# Antibody Fv substitutions against coproporphyrinogen oxidase

A tryptophan on one strand of bacterial coproporphyrinogen oxidase was the most distinctive residue of this site, where hydrophobic side chains lay among arginines and histidines. All structures and binding outcomes here came from computer prediction, and none was measured in an assay.

Target sequence: MNPDLVRNYLTSLQDRLCATFEEVDGKAKFITDEWKRAEGGGGRTRVIAGGSVIEKGGVAFSDVRGHALPPSATIARPELAGKGFRAMGVSVVQHPLNPYCPTSHMNVRFFCTDGTLIRFVVRRRLRPDAILRLR

Starting Fv: VH: EVQLVESGGGLVQPGGSLRLSCAASGFTFSNIFLSWVRQAPGKGLEWVSVIANGRKADYADSVKGRFTISRHNSKNTLYLQMNSLRAEDTAVYYCARINMFDGVWGQGTTVTVSS VL: DIVMTQSPSFLSASVGDRVTITCRASQGIDDFLAWYQQKPGKAPKLLIYAADLLESGVPSRFSGSGSGTEFTLTISSLQPEDFATYYCQQNYDFPRWTFGQGTKLEIK

Co-folded model of the target and the binder:
């Protein structure tokens, strides 16, 4: 696994999601918050509010580092004990103005050490037609 | 290095007003989420308000219409204007930067609403 | 709002014990769950983020697990300085992050 290719994929995914949400809404625009984490890494959080279709929402990219893998990652692979980690991901939350439309969520996460993939997570709580639009 | 310092707490009568301030340092203040969270004596943590970039804000139902969150980016300062105060607003008020990967809190400032 | 329910509300244990605190969310929140420690007169301190990732400077005896609706905080060998109230907090439903009611841990 090449972490830099994963990072580029995730930042591109964030850009495409934000563009799609702006197109669907037609009025509101995302505002970007770039942040750094003292322990290593940072992120790029984009938020939207006051739209014609979207009441509020966010699309967050993160690329953070930590010093030690959690026990859940080292139980089956004890040779990894004491190694640091890199966690990258995109998460989405979208609250529609229409109270009969449910909140939409998505999360894609890559969790790795030394370029070795430890955990890959995809969670989606999007409506089927909303998912098709976000591709 | 990242620090949040609250001020402006005190004793105030019911129906009164008070403005809390939160001085931020050690990070780029603009374009981040900042929150107020309160804790009544002997009680748990209650989210009060959040402000995103600009004037996009949200409030807990218990304070909506009475409290106004604002920020002054060039002064690195977050504010909470509290009007029409009630006894149940008595609490320690924390300024916080909360996201999925971060939870930095100030030490809090105490507001007592009492006759 | 997403309701976060902790159990137990109160816990008494001896130094060296293994302690587990649970947190249940009223709906799925993936791994968007943080654990905070709060000592009397102090601000909350972040222990665990993203359900199972340890914040820098937090002792390795603390660990988190879970996803979806059910989460645990475990202290593998309780120390005297671990006397505190512990809160779970979801950061899934932006901007309305909610906290559990707290678990007060006392050392026998």

Numbering runs sequentially along each chain rather than by an antibody scheme. Binder residues are marked VH or VL, and unmarked residues are the target's. Each step was made on the working design, the best up to that point, and compared with it.

## 1. VL D30Q and S56K

VL D30Q in CDR-L1 with VL S56K in CDR-L2 scored far below the starting design. VL Asp30 had rested against Arg123 and formed a salt bridge with Arg125, while VL Ser56 had hydrogen-bonded to Glu39. The variant could not be placed reliably on the target. Losing an acid beside arginines was a plausible cost, though the lysine may also have contributed.

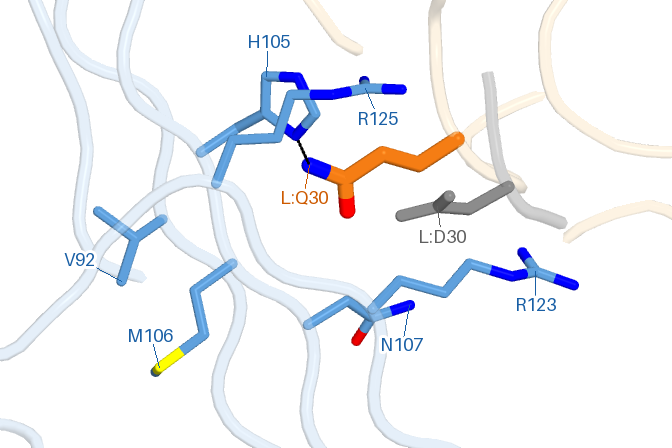
VL D30Q near His105, Asn107, Arg123 and Arg125, with the old side chain gray, the new one orange and target residues blue. Throughout, dashed lines are the polar contacts of just the one model drawn; the text counts only contacts that most of the models share.

## 2. VH N53A, VL Y49Q and Y92N

The calculation strongly disfavored VH N53A (CDR-H2) combined with VL Y49Q (framework) and VL Y92N (CDR-L3). VH Asn53 had touched Ile31, and VL Tyr49 and VL Tyr92 had packed against and hydrogen-bonded to Arg37 and His105, respectively. No dependable complex emerged. Glutamine and asparagine can hydrogen-bond, but probably could not replace the broad faces of the rings.

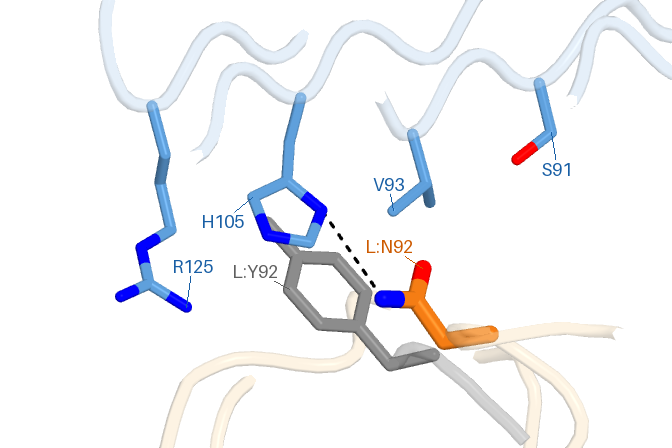
VL Y92N with Ser91, Val93, His105 and Arg125.

## 3. VH F101L and VL Y92H

Together, VH F101L in CDR-H3 and VL Y92H were predicted to diminish binding sharply. VH Phe101 had lain against Trp35, Ser62 and Val64, a patch that a smaller, branched leucine might cover less well. VL Tyr92, the partner of His105, changed too, and the variant's position was too uncertain to separate the effects.

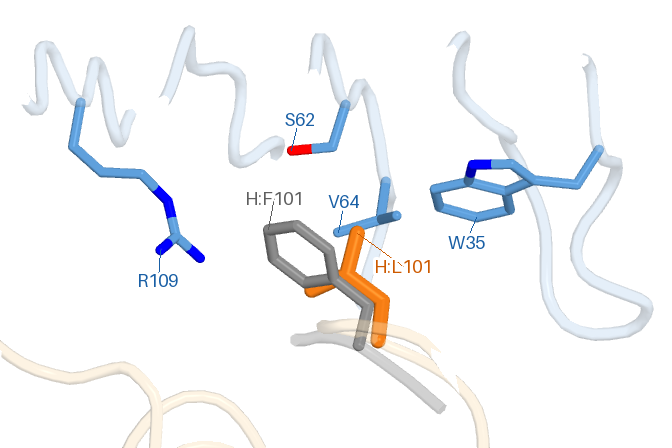
VH F101L among Trp35, Ser62, Val64 and Arg109.

## 4. VL D52G, S56T and F94P

A variant with VL D52G and VL S56T in CDR-L2, plus VL F94P in CDR-L3, was predicted to bind much worse. VL Asp52 had touched Pro70, hydrogen-bonded to Ser72 and paired with Arg119, while VL Phe94 had covered Val47 and Val93. Threonine retained a hydroxyl that might reach Glu39, so the lost acid and ring seemed likelier causes, but there was no trustworthy model to check.

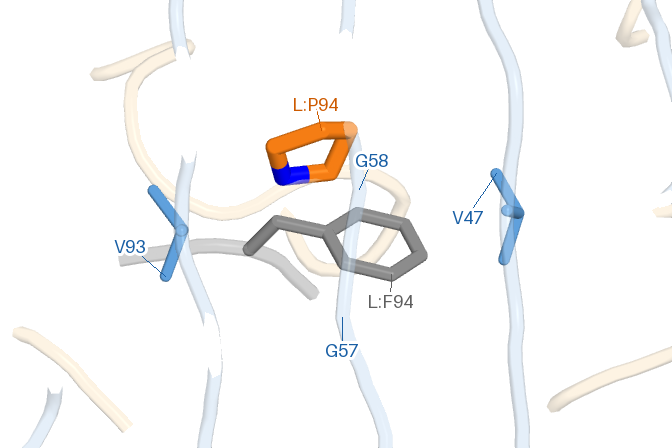
VL F94P beside Val47, Gly57, Gly58 and Val93.

## 5. VL F94G and P95S

The neighboring CDR-L3 substitutions VL F94G and VL P95S also scored far below the working design, which was still the starting Fv. Glycine removed the ring that had met Val47 and Val93. VL Pro95 had no consistent contact, but may have braced the loop. Lost packing and added flexibility could both explain why the prediction never settled on an orientation.

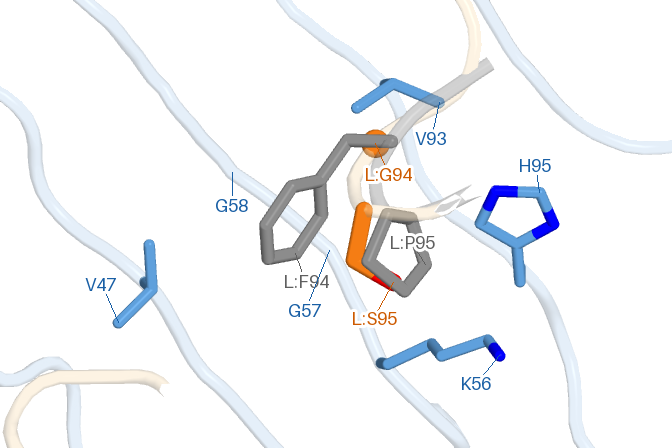
VL F94G and P95S laid onto the earlier design's pose, near Val47, Lys56, Val93 and His95.

## 6. VH S30T and D58F

VH S30T in CDR-H1 with VH D58F in CDR-H2 was predicted to boost binding greatly, and this pair was carried forward. VH position 30 made no lasting contact before or after. VH Asp58 had formed a salt bridge with Lys56, whereas VH Phe58 packed against Val47, Ala49 and Lys56.

Covering that largely nonpolar surface probably repaid the lost charge pair, although the phenylalanine was not tested alone. Elsewhere, VL Tyr92 lost its hydrogen bond to His105 but stayed against it.

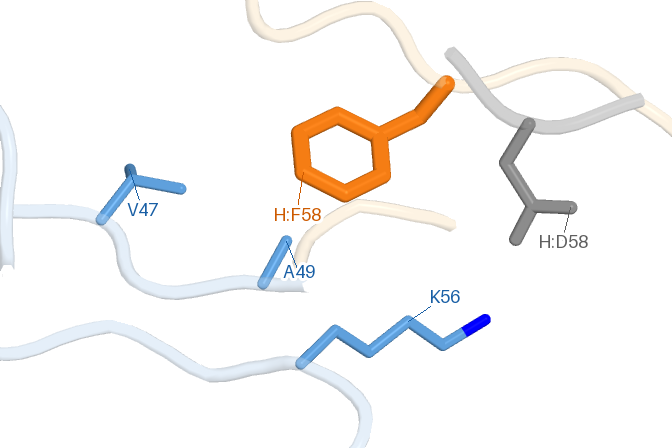
VH D58F with Val47, Ala49 and Lys56.

## 7. VH F33P and VL F32L

Combining VH F33P in CDR-H1 with VL F32L in CDR-L1 was strongly disfavored by the calculation. VH Phe33 had packed against Thr45 and Val47 and made a backbone hydrogen bond to Asp33. Proline, which has no backbone NH, kept only Thr45. VL Phe32 had rested on Ser91 and Asn107, but leucine merely grazed Ser91 and Arg109.

The backbone bonds from VH Ile32 to Asp33 and VH Phe101 to Arg37 also disappeared, suggesting a disturbance that spread beyond the substituted residues.

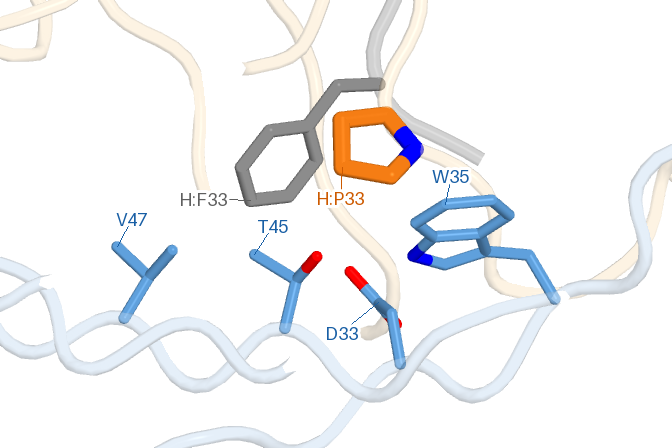
VH F33P near Asp33, Trp35, Thr45 and Val47.

## 8. VL D30I and Y92N

With VL D30I and VL Y92N, the Fv was predicted to bind far worse. In the working design, VL Asp30 now paired with Arg123, and VL Tyr92 leaned on His105. Isoleucine offered no charge and asparagine no ring. Either loss could have mattered, and the variant found no convincing placement.

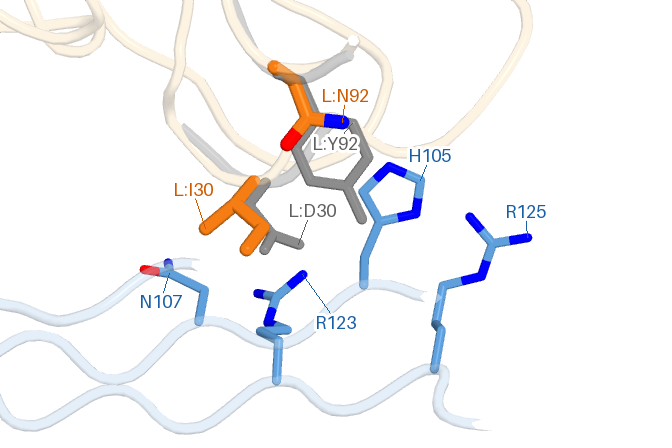
VL D30I and Y92N laid onto the earlier design's pose, with His105, Asn107, Arg123 and Arg125.

## 9. VH N31D and D102E

VH N31D in CDR-H1 and VH D102E in CDR-H3 scored about level with the working design and were not kept. VH Asn31 had packed against Glu34, while aspartate only brushed Glu34 and Trp35. The longer VH Glu102 reached Arg37, where VH Asp102 had had no regular partner. VH Asn53 gained a backbone bond to Asp33 as VH Ile32 and VH Phe33 lost theirs, so gains and losses may have cancelled.

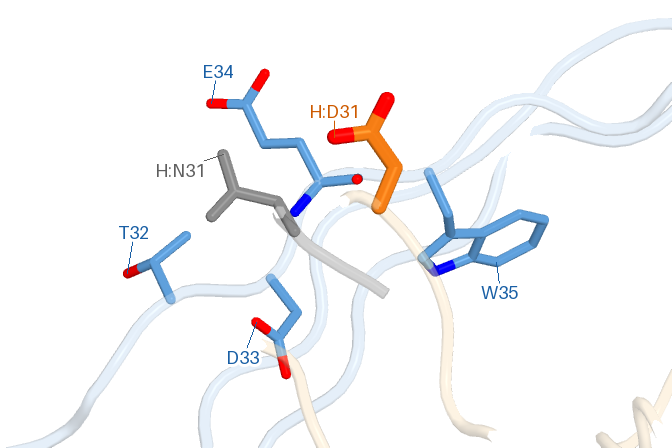
VH N31D beside Thr32, Asp33, Glu34 and Trp35.

## 10. VL G28P and Y92G

VL G28P in CDR-L1 with VL Y92G was predicted to diminish binding. Proline settled against Arg125, which VL Gly28 had hardly reached. VL Gly92 gave up the tyrosine's contact with His105 and only skimmed Val93, and VL Phe94 lost a backbone bond to His95. The new proline contact apparently did not offset a looser CDR-L3.

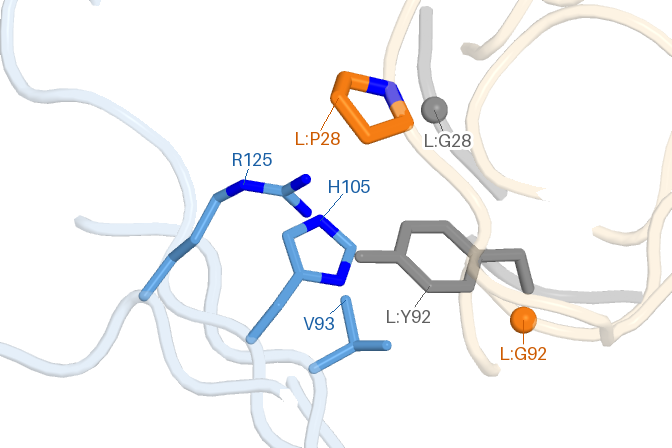
VL G28P and Y92G with Val93, His105 and Arg125.

## 11. VH I32K and VL Y92L

The pairing of VH I32K in CDR-H1 with VL Y92L scored well below the working design, a large drop. VH Ile32 had bonded to Asp33 through its backbone, which lysine could in principle still do. Leucine removed the aromatic face next to His105, perhaps the greater cost, but the complex was too uncertain to show this.

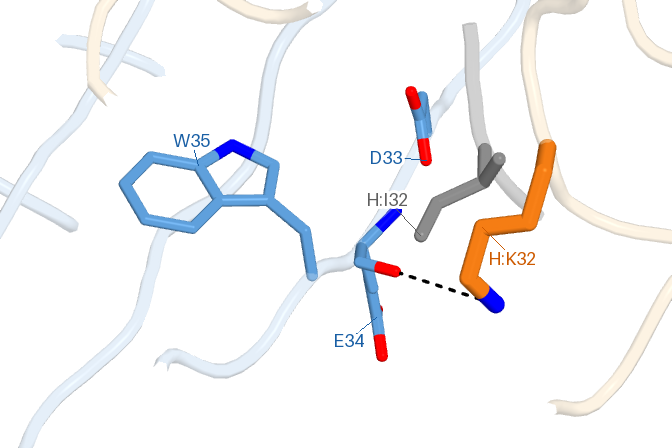
VH I32K near Asp33, Glu34 and Trp35.

## 12. VH I32K, F33L and K56L

The calculation favored VH I32K and VH F33L in CDR-H1 together with VH K56L in CDR-H2, giving a new working design. VH Lys56 had touched only Ile31, whereas leucine spread across Ile31, Val47, Ile48 and Ala49, a natural match for that aliphatic patch. VH Leu33 kept the backbone bond to Asp33 while giving up Thr45 and Val47. VH Lys32 traded its predecessor's Asp33 bond for one to the backbone of Glu34, and lay against Trp35.

No substitution could be credited alone. The tolerance of VH Lys32 here did point toward VL Y92L as the problem in step 11.

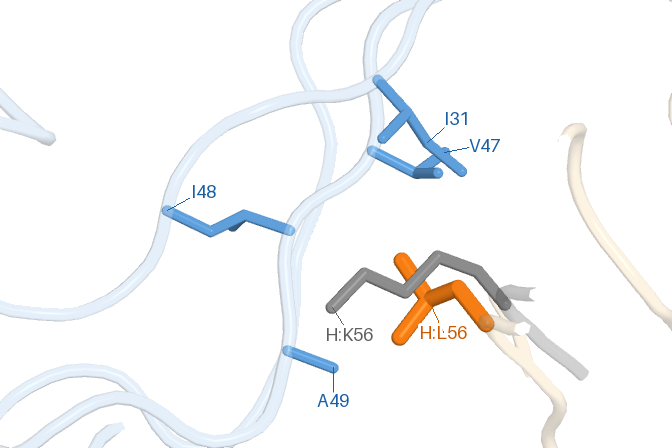
VH K56L with Ile31, Val47, Ile48 and Ala49.

## 13. VH N31R, VL D30S and Y92R

VH N31R, VL D30S and VL Y92R together were predicted to bind much worse. VH Arg31 made a backbone bond with Glu34, which the asparagine had only grazed. VL Ser30 hydrogen-bonded to Asn107 in place of the salt bridge to Arg123. VL Arg92 packed against and bonded to His105, while VL Asp93 lost its hold there. Removing an acid and adding a positive charge near the target's arginines probably outweighed the new hydrogen bonds.

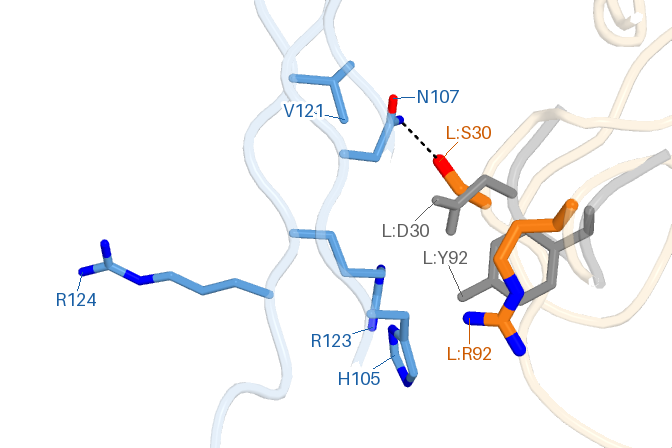
VL Y92R and D30S near His105, Asn107 and Arg123.

## 14. VH F29K and M100P

VH F29K in CDR-H1 with VH M100P in CDR-H3 scored above the working design and replaced it. Neither new residue touched the target consistently, and the contact of VH Met100 with Arg109 was gone. Elsewhere, VH Lys32 gained a backbone bond to Asp33 and left Trp35, while VH Ala52 and VH Phe58 closed onto Val47. Direct contacts did not explain the gain, which may have come from altered loop shapes.

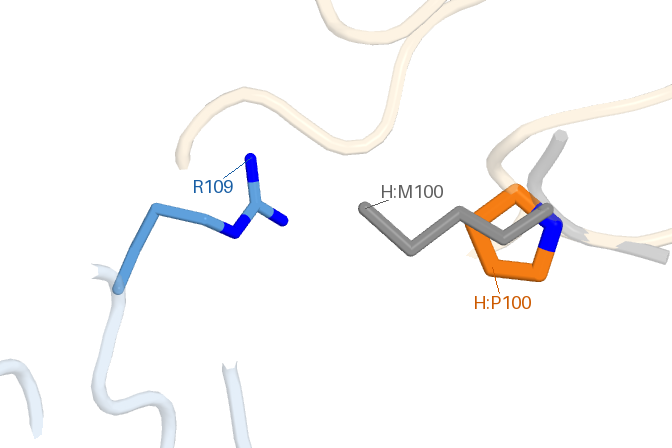
VH M100P beside Arg109.

## 15. VH L56V, VL Y49Q and D52N

A steep fall in predicted binding followed VH L56V, VL Y49Q and VL D52N. The shorter VH Val56 kept Ile31 but no longer reached Val47, Ile48 or Ala49. VL Gln49 lost the tyrosine's grip on Arg37. VL Asn52 preserved the Pro70 and Ser72 contacts but, being neutral, lost the salt bridge to Arg119. VH Asn99 and VH Phe101 also left Trp35. Reach, ring surface and charge may each have counted.

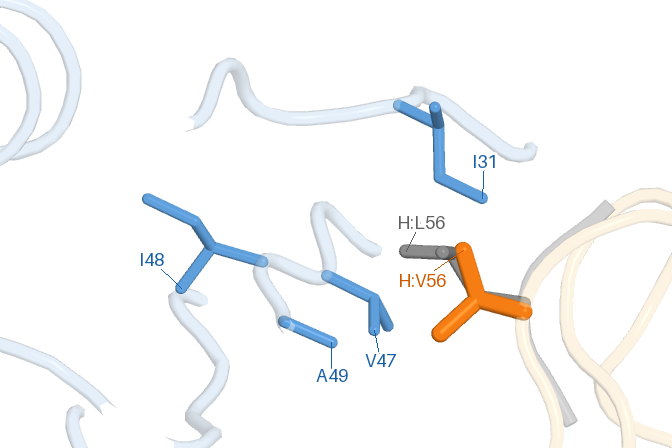
VH L56V with Ile31, Val47, Ile48 and Ala49.

## 16. VH R97Y, F101L and VL P95Y

VH R97Y and VH F101L in CDR-H3, with VL P95Y in CDR-L3, were heavily disfavored by the calculation. VH Tyr97 bonded to Asp33 instead of the backbone of Lys36. VH Leu101 retained Ser62 and Val64 but lost Trp35, Arg109 and the backbone bond to Arg37. VL Tyr95 extended the proline's Lys56 contact to Val47, Ile48 and Gly57, yet this did not rescue the variant. As in step 3, the result was consistent with a need for a ring beside Trp35.

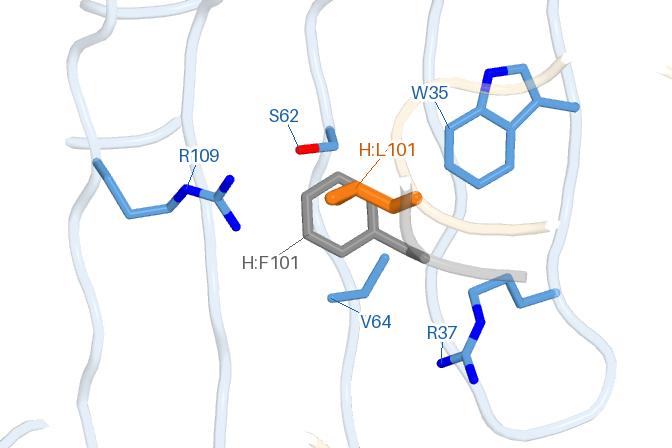
VH F101L among Trp35, Arg37, Ser62, Val64 and Arg109.

## The resulting design

The best design came from step 14. It carried VH F29K, S30T, I32K, F33L, K56L, D58F and M100P, with VL unchanged. It scored far above the starting Fv, and its interface was modelled with confidence.

Final Fv: VH: EVQLVESGGGLVQPGGSLRLSCAASGFTKTNKLLSWVRQAPGKGLEWVSVIANGRLAFYADSVKGRFTISRHNSKNTLYLQMNSLRAEDTAVYYCARINPFDGVWGQGTTVTVSS VL: DIVMTQSPSFLSASVGDRVTITCRASQGIDDFLAWYQQKPGKAPKLLIYAADLLESGVPSRFSGSGSGTEFTLTISSLQPEDFATYYCQQNYDFPRWTFGQGTKLEIK

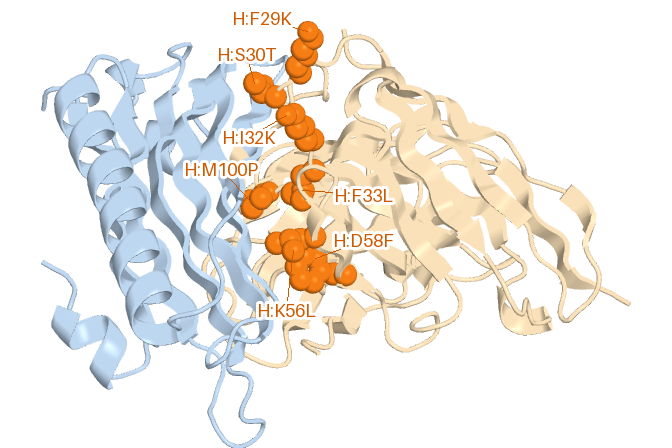
The whole final complex, with the target pale blue, the binder pale orange and side chains that differ from the start as orange spheres.

## What the predictions favored

Every step combined substitutions, so preferences at single positions remained inferences. The predictions favored substantial hydrophobic side chains over Ile31, Val47 and Ala49, supplied by VH Leu56 and VH Phe58, and a CDR-H1 backbone able to bond with Asp33. They favored keeping rings at VH Phe101 against Trp35, VL Tyr49 against Arg37, VL Phe32 against Ser91 and Asn107, VL Tyr92 against His105, and VL Phe94 against Val47. Acids suited the arginines, with VL Asp30 facing Arg123 and VL Asp52 facing Arg119, alongside the untested pairs of VL Asp31 with Arg109 and VL Glu55 with Arg37.

The changes to avoid, by these predictions, were neutralizing VL Asp30 or VL Asp52, replacing those rings, shortening VH Leu56 and placing proline at VH position 33.